Side-chain swaps in a minibinder against molybdopterin synthase catalytic subunit

The target is a bacterial molybdopterin synthase catalytic subunit.

Target sequence: MFLIKSEEFDIESYKKELRLDECGGYCSFEGWVRNHNNDNQVRGLEYSAYEELAVATGEKIVAQAKELFDIEEAICIHRVGKLAIGDLAVWVGVSAKHRGATFEACQYIINTLKADVPIWKKEFYLDKETHEWVSNIESRP

Starting binder sequence: HDEEDSPNSPEVIRLRAELRALNAEMRKYGYTANPDLGIDKLTRKELIKLIKHVKGMIARAAAEEAAQ

Backbone model:
Amino acid sequence: MFLIKSEEFDIESYKKELRLDECGGYCSFEGWVRNHNNDNQVRGLEYSAYEELAVATGEKIVAQAKELFDIEEAICIHRVGKLAIGDLAVWVGVSAKHRGATFEACQYIINTLKADVPIWKKEFYLDKETHEWVSNIESRP
Amino acid sequence: HDEEDSPNSPEVIRLRAELRALNAEMRKYGYTANPDLGIDKLTRKELIKLIKHVKGMIARAAAEEAAQ
Repeated sequence: MFLIKSEEFDIESYKKELRLDECGGYCSFEGWVRNHNNDNQVRGLEYSAYEELAVATGEKIVAQAKELFDIEEAICIHRVGKLAIGDLAVWVGVSAKHRGATFEACQYIINTLKADVPIWKKEFYLDKETHEWVSNIESRP
Repeated sequence: HDEEDSPNSPEVIRLRAELRALNAEMRKYGYTANPDLGIDKLTRKELIKLIKHVKGMIARAAAEEAAQ
């Protein structure tokens, strides 16, 4: 399952769907908004997605992970909209009979998501001269 | 013939070039996409839909700049 969410979501609600009686392993990845990018202090960012294609592509990625690795279920959720420092940008959860497949599938899903899913990012950082939030492009005359 | 069903038609090649140009224009407004790797995996129909979407994003970004 792959979802785009415009609001904060509760990981625990989705993690319960991965608690299968035949599964002895669970692996998750959480991507968070960081406070820096190179020499700039990042104060936040905005994610935008073409939701129809993003969901279709993300669902193919999850299905491919199930074909490539011995896993029982996987869920991936990506946030869109404006996010603050420390906000959860992306969550991946994977359950399997054994732990090894969970690690491989989790890594596959996040790496392939970052390569193939149509999501745009715009970072905002503090302009040291004006103390205003700007993007790199918005600070240019 | 496998060549008749090729996804590398002249129209698909043109649509990929158009989408890459639109993504470059998005960078002028501070937006970065995933690497261009996904573009070569998209069907003709997916390319058309995504181009329409990105044109809408550019129009919105340009309107926001003009309102400042």

All structures here are models, and every statement about binding is a computed prediction rather than a measurement.

Y31D/L50V is strongly disfavored by the calculation. In the starting binder, loop residue Tyr31 hydrogen-bonds to target Glu46 and lies against Trp120 and Lys122, while Leu50, in the second helix, meets target Tyr50, Leu53, Pro118 and Trp120. The variant has no reliable pose, so its contacts are unknown. Both replacements are smaller and would plausibly leave Trp120 less covered.

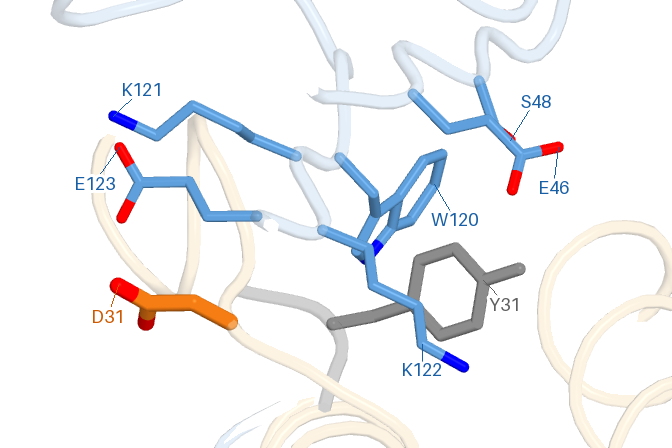
Y31D, laid onto the earlier pose, near target Glu46, Trp120 and Lys122, with the old side chain gray, the new one orange and target residues blue. Here and below, any dashes link polar atoms that lie close in one sampled model; the text counts only contacts that most of the models share.

A33M/L37I leaves predicted binding about the same, and the starting sequence remains the working design. In the binder loop, Met33 extends alanine's contact with target Trp120 to Pro118 and Ile119, while Ile37, like the leucine, only grazes the target. Binder Asn34 loses its contacts with target Lys114 and the Val117 backbone, perhaps offsetting the gain.

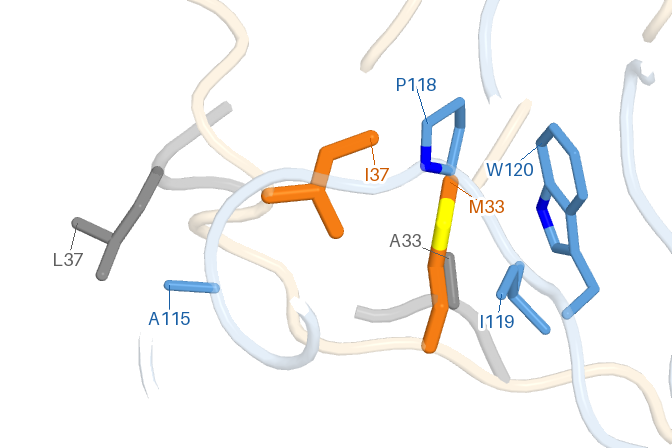
A33M/L37I beside target Ala115, Pro118, Ile119 and Trp120.

N34Y/P35G is predicted to boost binding greatly and becomes the working design. Binder Tyr34 keeps asparagine's backbone hydrogen bond with target Ile119 and gives up the bond to Val117. Its ring nestles among target Tyr47, His78, Leu113, Lys114 and Ile119, and it hydrogen-bonds to His78. Gly35 forms a backbone bond with target Lys114, which proline, lacking an amide hydrogen, barely reached. Fuller packing and a more adaptable loop may both contribute.

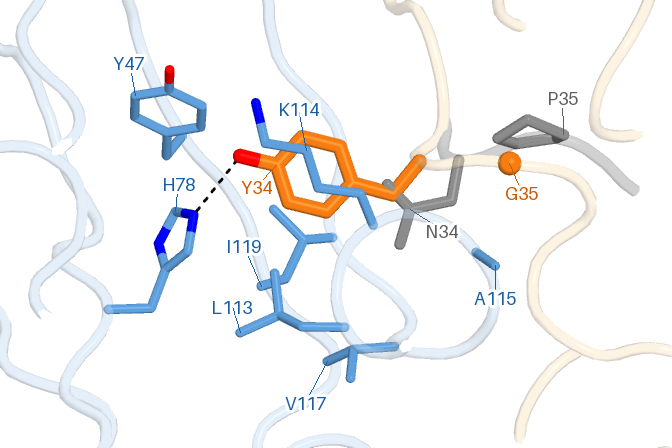
N34Y/P35G with target Tyr47, His78, Leu113, Lys114 and Ile119.

For E11A/T32V the predicted effect is neutral, and neither swap is kept. Position 11, in the binder's first helix, has no stable contact with either side chain. Loop residue 32 pairs with target Lys121 through the backbone, which valine does just as threonine did.

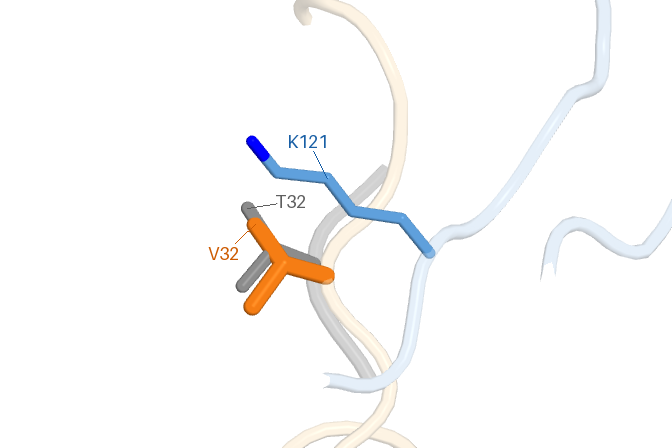
T32V next to target Lys121.

Y29V/A33Y/L37M/E65I is inferior by the score. At the end of the binder's first helix, Val29 loses tyrosine's backbone bond to target Lys122. Tyr33 adds contacts with target Pro118, Ile119 and the Val117 backbone, and Met37 keeps leucine's packing on Pro118 and Trp120 while adding a backbone bond with Ala115. Ile65 loses a faint touch on target Ile137. The lost Lys122 bond may matter, but the contacts do not clearly explain the decline.

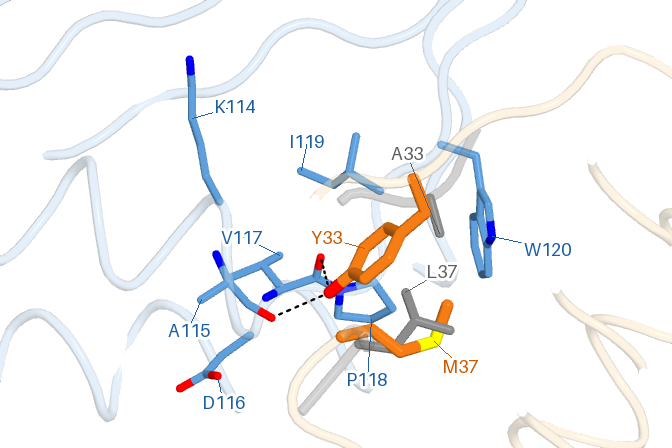
L37M and A33Y along target Ala115, Val117, Pro118, Ile119 and Trp120.

The calculation favors T32I/Y34E, and both swaps enter the working design. Binder Ile32 preserves the backbone pairing with target Lys121. Glu34 gives up tyrosine's aromatic packing and its bonds to target His78 and Ile119, and instead forms salt bridges with Lys114 and Lys121. Since valine at 32 made little difference, the acid between two lysines is the likelier source of the gain, though it is not tested alone.

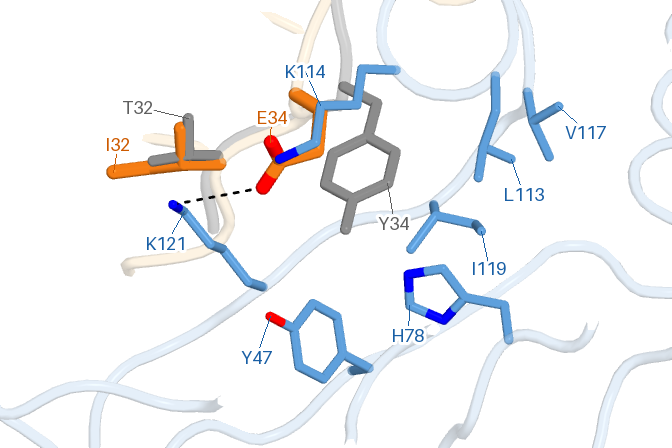
Y34E/T32I with target Tyr47, His78, Lys114, Ile119 and Lys121.

G30W/Y31Q/E34W/Q68H is predicted to diminish binding sharply. Binder Trp30 spreads over target Glu46, Ser48 and residues 120 to 122, which glycine hardly approached, while Gln31 trades tyrosine's packing on Trp120 and Lys122 for contacts with Lys121 and Glu123. Trp34 abandons both salt bridges and lies against target Asp116 through Trp120. Terminal residue 68 stays free. Hydrogen bonds from binder Asn23, Tyr29 and Gly35 also vanish, suggesting that the new bulk displaces the loop.

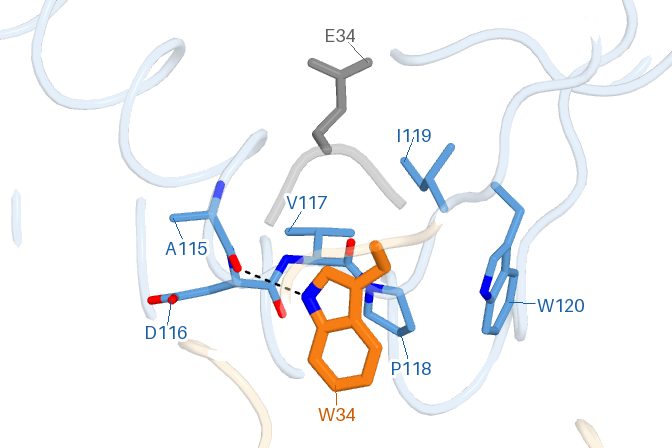
E34W, with the old binder laid onto the new pose, near target Asp116, Val117, Pro118 and Trp120.

D36E/M57K makes no appreciable difference to the prediction and is set aside. In the binder loop, Glu36 escapes aspartate's proximity to the like-charged target Asp116 and bonds with Ala115 through the backbone. In the second helix, Lys57 rests on target Trp120 as methionine did and adds a hydrogen bond to Ser48. These apparent gains bring no computed benefit.

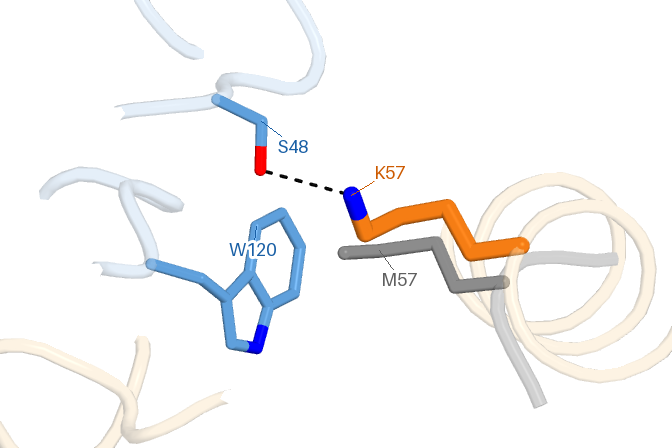
M57K beside target Ser48 and Trp120.

The predicted effect of A33S/E34L/E46W/Q68H is positive, and all four swaps pass into the working design. Binder Leu34 forfeits the salt bridges but packs against target Lys114, Ile119 and Lys121 and restores the backbone bond with Ile119. Lysine's long hydrocarbon stem can suit a nonpolar partner, so this site need not have an acid. In the second helix, Trp46 covers target Tyr50, Glu52 and Leu53, where glutamate met only Leu53. Ser33 touches target Trp120 as alanine did, and His68 makes no lasting contact. The new nonpolar packing at 34 and 46 probably accounts for the gain.

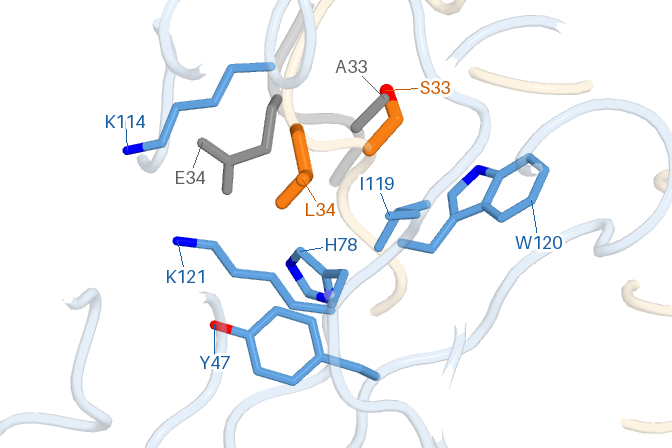
E34L/A33S with target Lys114, Ile119, Trp120 and Lys121.

L50Y/V54S, in the binder's second helix, is far inferior by the score. Tyr50 adds target Pro118 and Trp120 to leucine's contacts with Tyr50 and Leu53, but Ser54 loses valine's hold on Trp120. Binder Lys49 and His53 also lose packing, on target Tyr50 and Trp120 respectively. A larger ring beside a smaller, polar residue may seat the helix poorly.

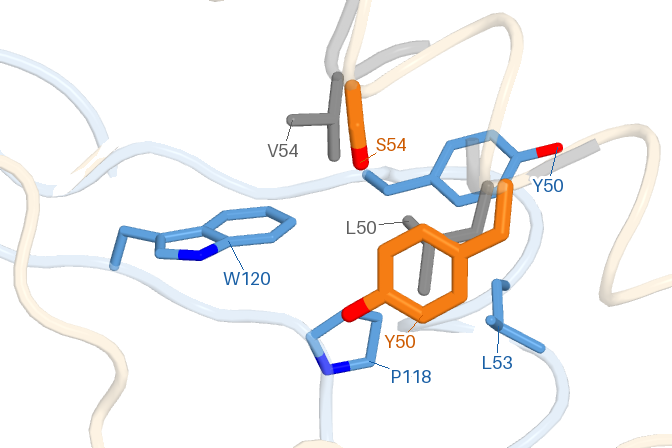
L50Y/V54S facing target Tyr50, Leu53, Pro118 and Trp120.

With R27V/Y29I/L34V/G38A the predicted effect is strongly negative. Binder position 27 remains out of contact, and Ile29 retains the backbone bond to target Lys122. The shorter Val34 keeps target Lys114 and Ile119 but no longer reaches Lys121. Ala38 replaces glycine's backbone bond to target Ala115 with packing on Asp116, which binder Lys41 stops packing against. Reduced reach at 34 and crowding at 38 are both plausible causes.

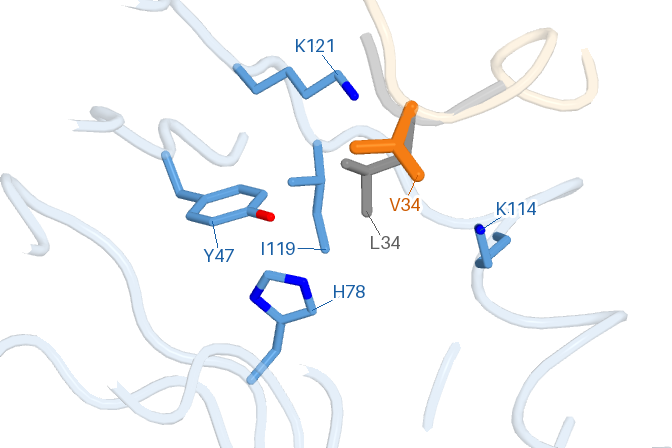
L34V among target Lys114, Ile119 and Lys121.

G38I/K41N, both in the binder loop, is heavily disfavored by the calculation. Ile38 presses on target Ala115, Asp116 and Pro118 but lacks glycine's backbone bond, and the short, neutral Asn41 loses lysine's salt bridge with Asp116. Binder Leu34 shifts from target Lys114 toward Pro118 and Trp120, and Asn23 loses its bond to Trp120. As with Ala38, a side chain here seems to disturb the loop, although the lost charge pair could matter as much.

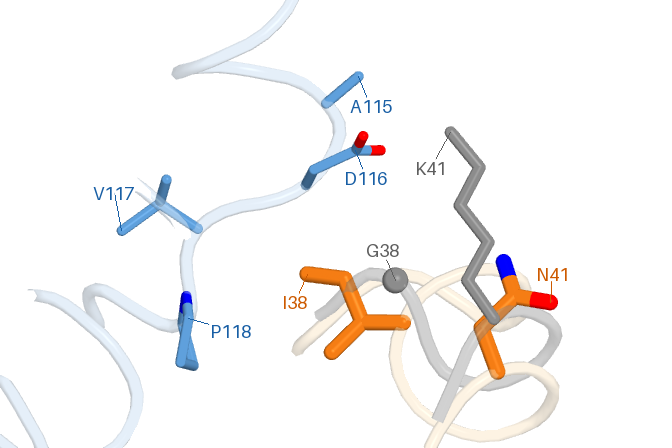
G38I/K41N beside target Ala115, Asp116 and Pro118.

G30A/L50M is predicted to diminish binding. Binder Ala30 gains contacts with target Lys122 and Ser135, while Met50 keeps Tyr50 but exchanges Leu53 for Pro118 and Trp120. Binder Met26 and Ser33 come away from Trp120, and Leu34 from Lys114. The local gains appear to cost packing elsewhere.

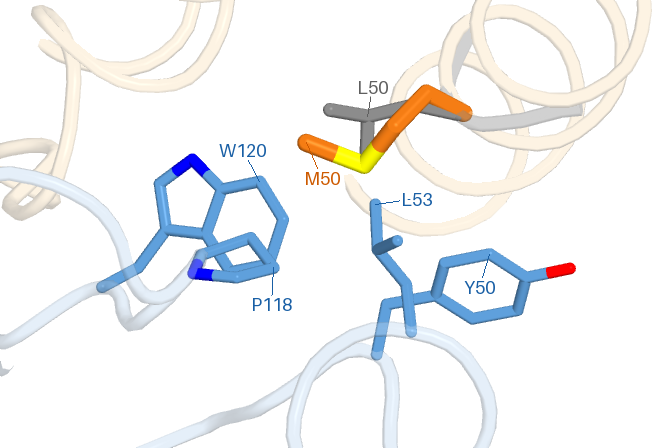
L50M with target Tyr50, Leu53, Pro118 and Trp120.

N23H/L37S also has a negative predicted effect. In the binder's first helix, His23 preserves asparagine's hydrogen bond to target Trp120. Ser37 keeps the backbone bond with target Ala115 but is too small to replace leucine against Pro118 and Trp120. Binder Tyr31 and Ser33 lose Trp120 as well, so thinner cover of that ring is a likely cause.

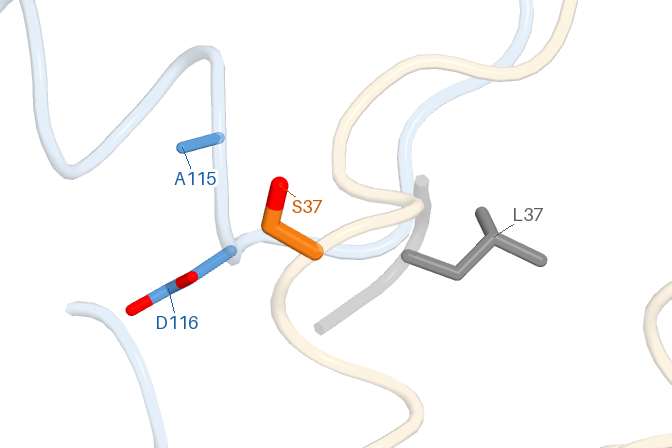
L37S, with the old binder laid onto the new pose, near target Ala115 and Asp116.

The calculation disfavors L37Y/W46M. Binder Tyr37 keeps leucine's contacts and hydrogen-bonds to target Trp120, while Asn23 loses its own bond to that residue. Met46 only brushes target Leu53, where tryptophan covered Tyr50, Glu52 and Leu53, and binder Leu42 and Leu50 also lose packing on this patch. The decline is consistent with Trp46 being useful.

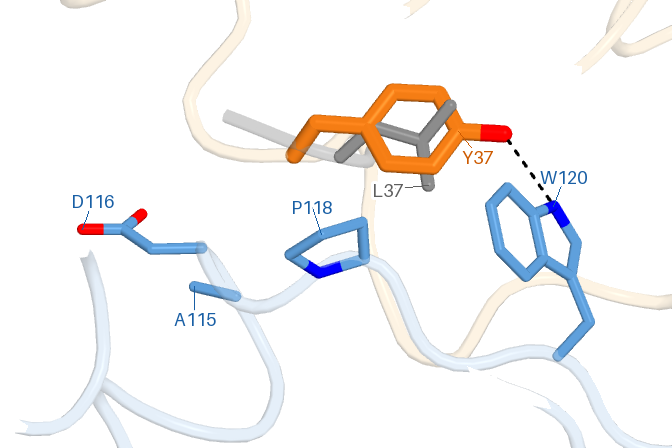
L37Y with target Ala115, Pro118 and Trp120.

By the score, M26Y/L34F/G35F/K49P is inferior to the working design. Binder Tyr26 meets target Trp120 as methionine did, but Phe34 loses leucine's packing and its backbone bond with Ile119. Phe35 gives up glycine's bond to target Lys114 and lies over Pro118 and Trp120, which binder Leu37 vacates. Pro49 removes the salt bridge to target Glu52 and may strain the second helix. Tyrosine fitted at 34 alongside Gly35, so ring size alone is an unlikely explanation.

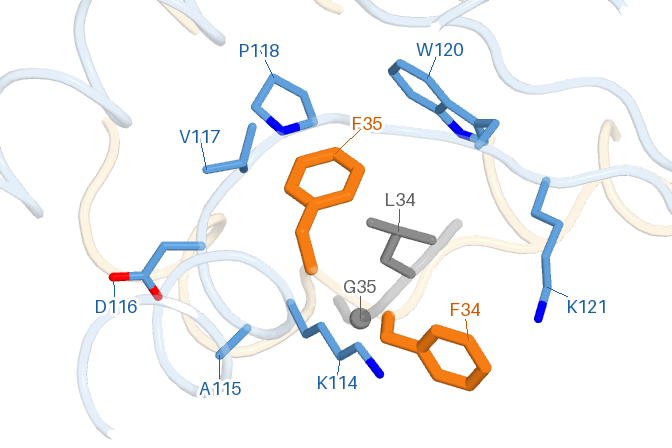
L34F/G35F near target Lys114, Asp116, Pro118, Trp120 and Lys121.

R27Q/I32G/L37I/L50F is predicted to diminish binding greatly. Binder Gln27, like arginine, stays clear of the target, and Gly32 keeps the backbone pairing with target Lys121, though it may loosen the loop. Ile37 retains target Pro118 but loses Trp120. Phe50 adds Pro118 and Trp120 to leucine's contacts, while binder Lys49 loses its packing on target Tyr50. That loss also accompanied tyrosine at 50, hinting that a ring there crowds its neighbors.

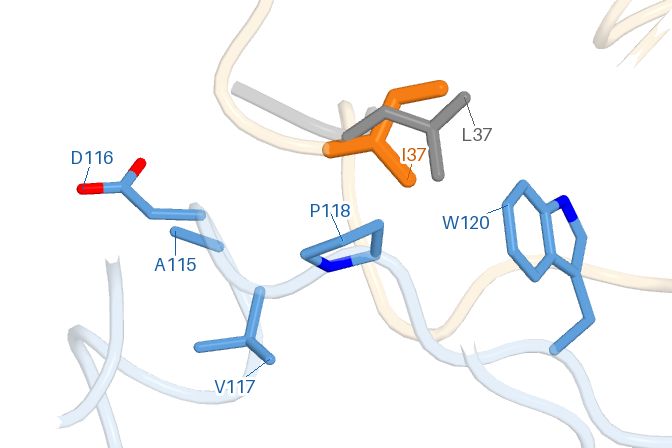
L37I beside target Ala115, Pro118 and Trp120.

The best design overall is the A33S/E34L/E46W/Q68H variant, which differs from the start by T32I/A33S/N34L/P35G/E46W/Q68H. It is strongly favored over the starting binder by the calculation, and its interface is modeled with confidence.

Final binder sequence: HDEEDSPNSPEVIRLRAELRALNAEMRKYGYISLGDLGIDKLTRKWLIKLIKHVKGMIARAAAEEAAH

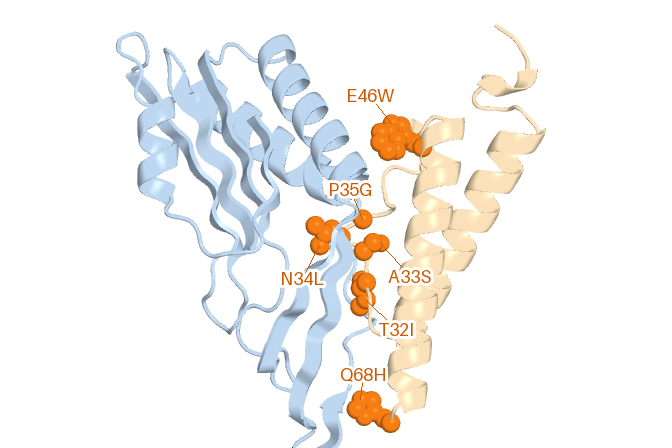
The whole final complex, with the target pale blue, the binder pale orange and side chains that differ from the start as orange spheres.

The predictions favor a binder that surrounds target Trp120 with largely nonpolar side chains, here Met26, Tyr31, Leu37, His53, Val54 and Met57, with a hydrogen bond from Asn23. They favor a loop whose backbone pairs with target Lys114, Ala115, Ile119 and Lys121, with glycine at binder positions 30, 35 and 38. Position 34 should reach across the site around target Lys114, Ile119 and Lys121: tyrosine, glutamate and leucine each appear in an improved variant, with leucine in the best. On the target's helical patch at Tyr50, Glu52 and Leu53, the preferred arrangement is a broad ring at binder 46 and leucine at 50. Binder Lys41 and Lys49 supply positive charges for target Asp116 and Glu52.

The calculation disfavors variants that add side chains at the loop glycines, shrink Tyr31, Leu37, Trp46 or Val54, replace Leu50 or remove those salt bridges. Because every swap came with others, these preferences for individual positions are inferences. Extra contacts at one residue often bring no predicted gain when its neighbors lose theirs.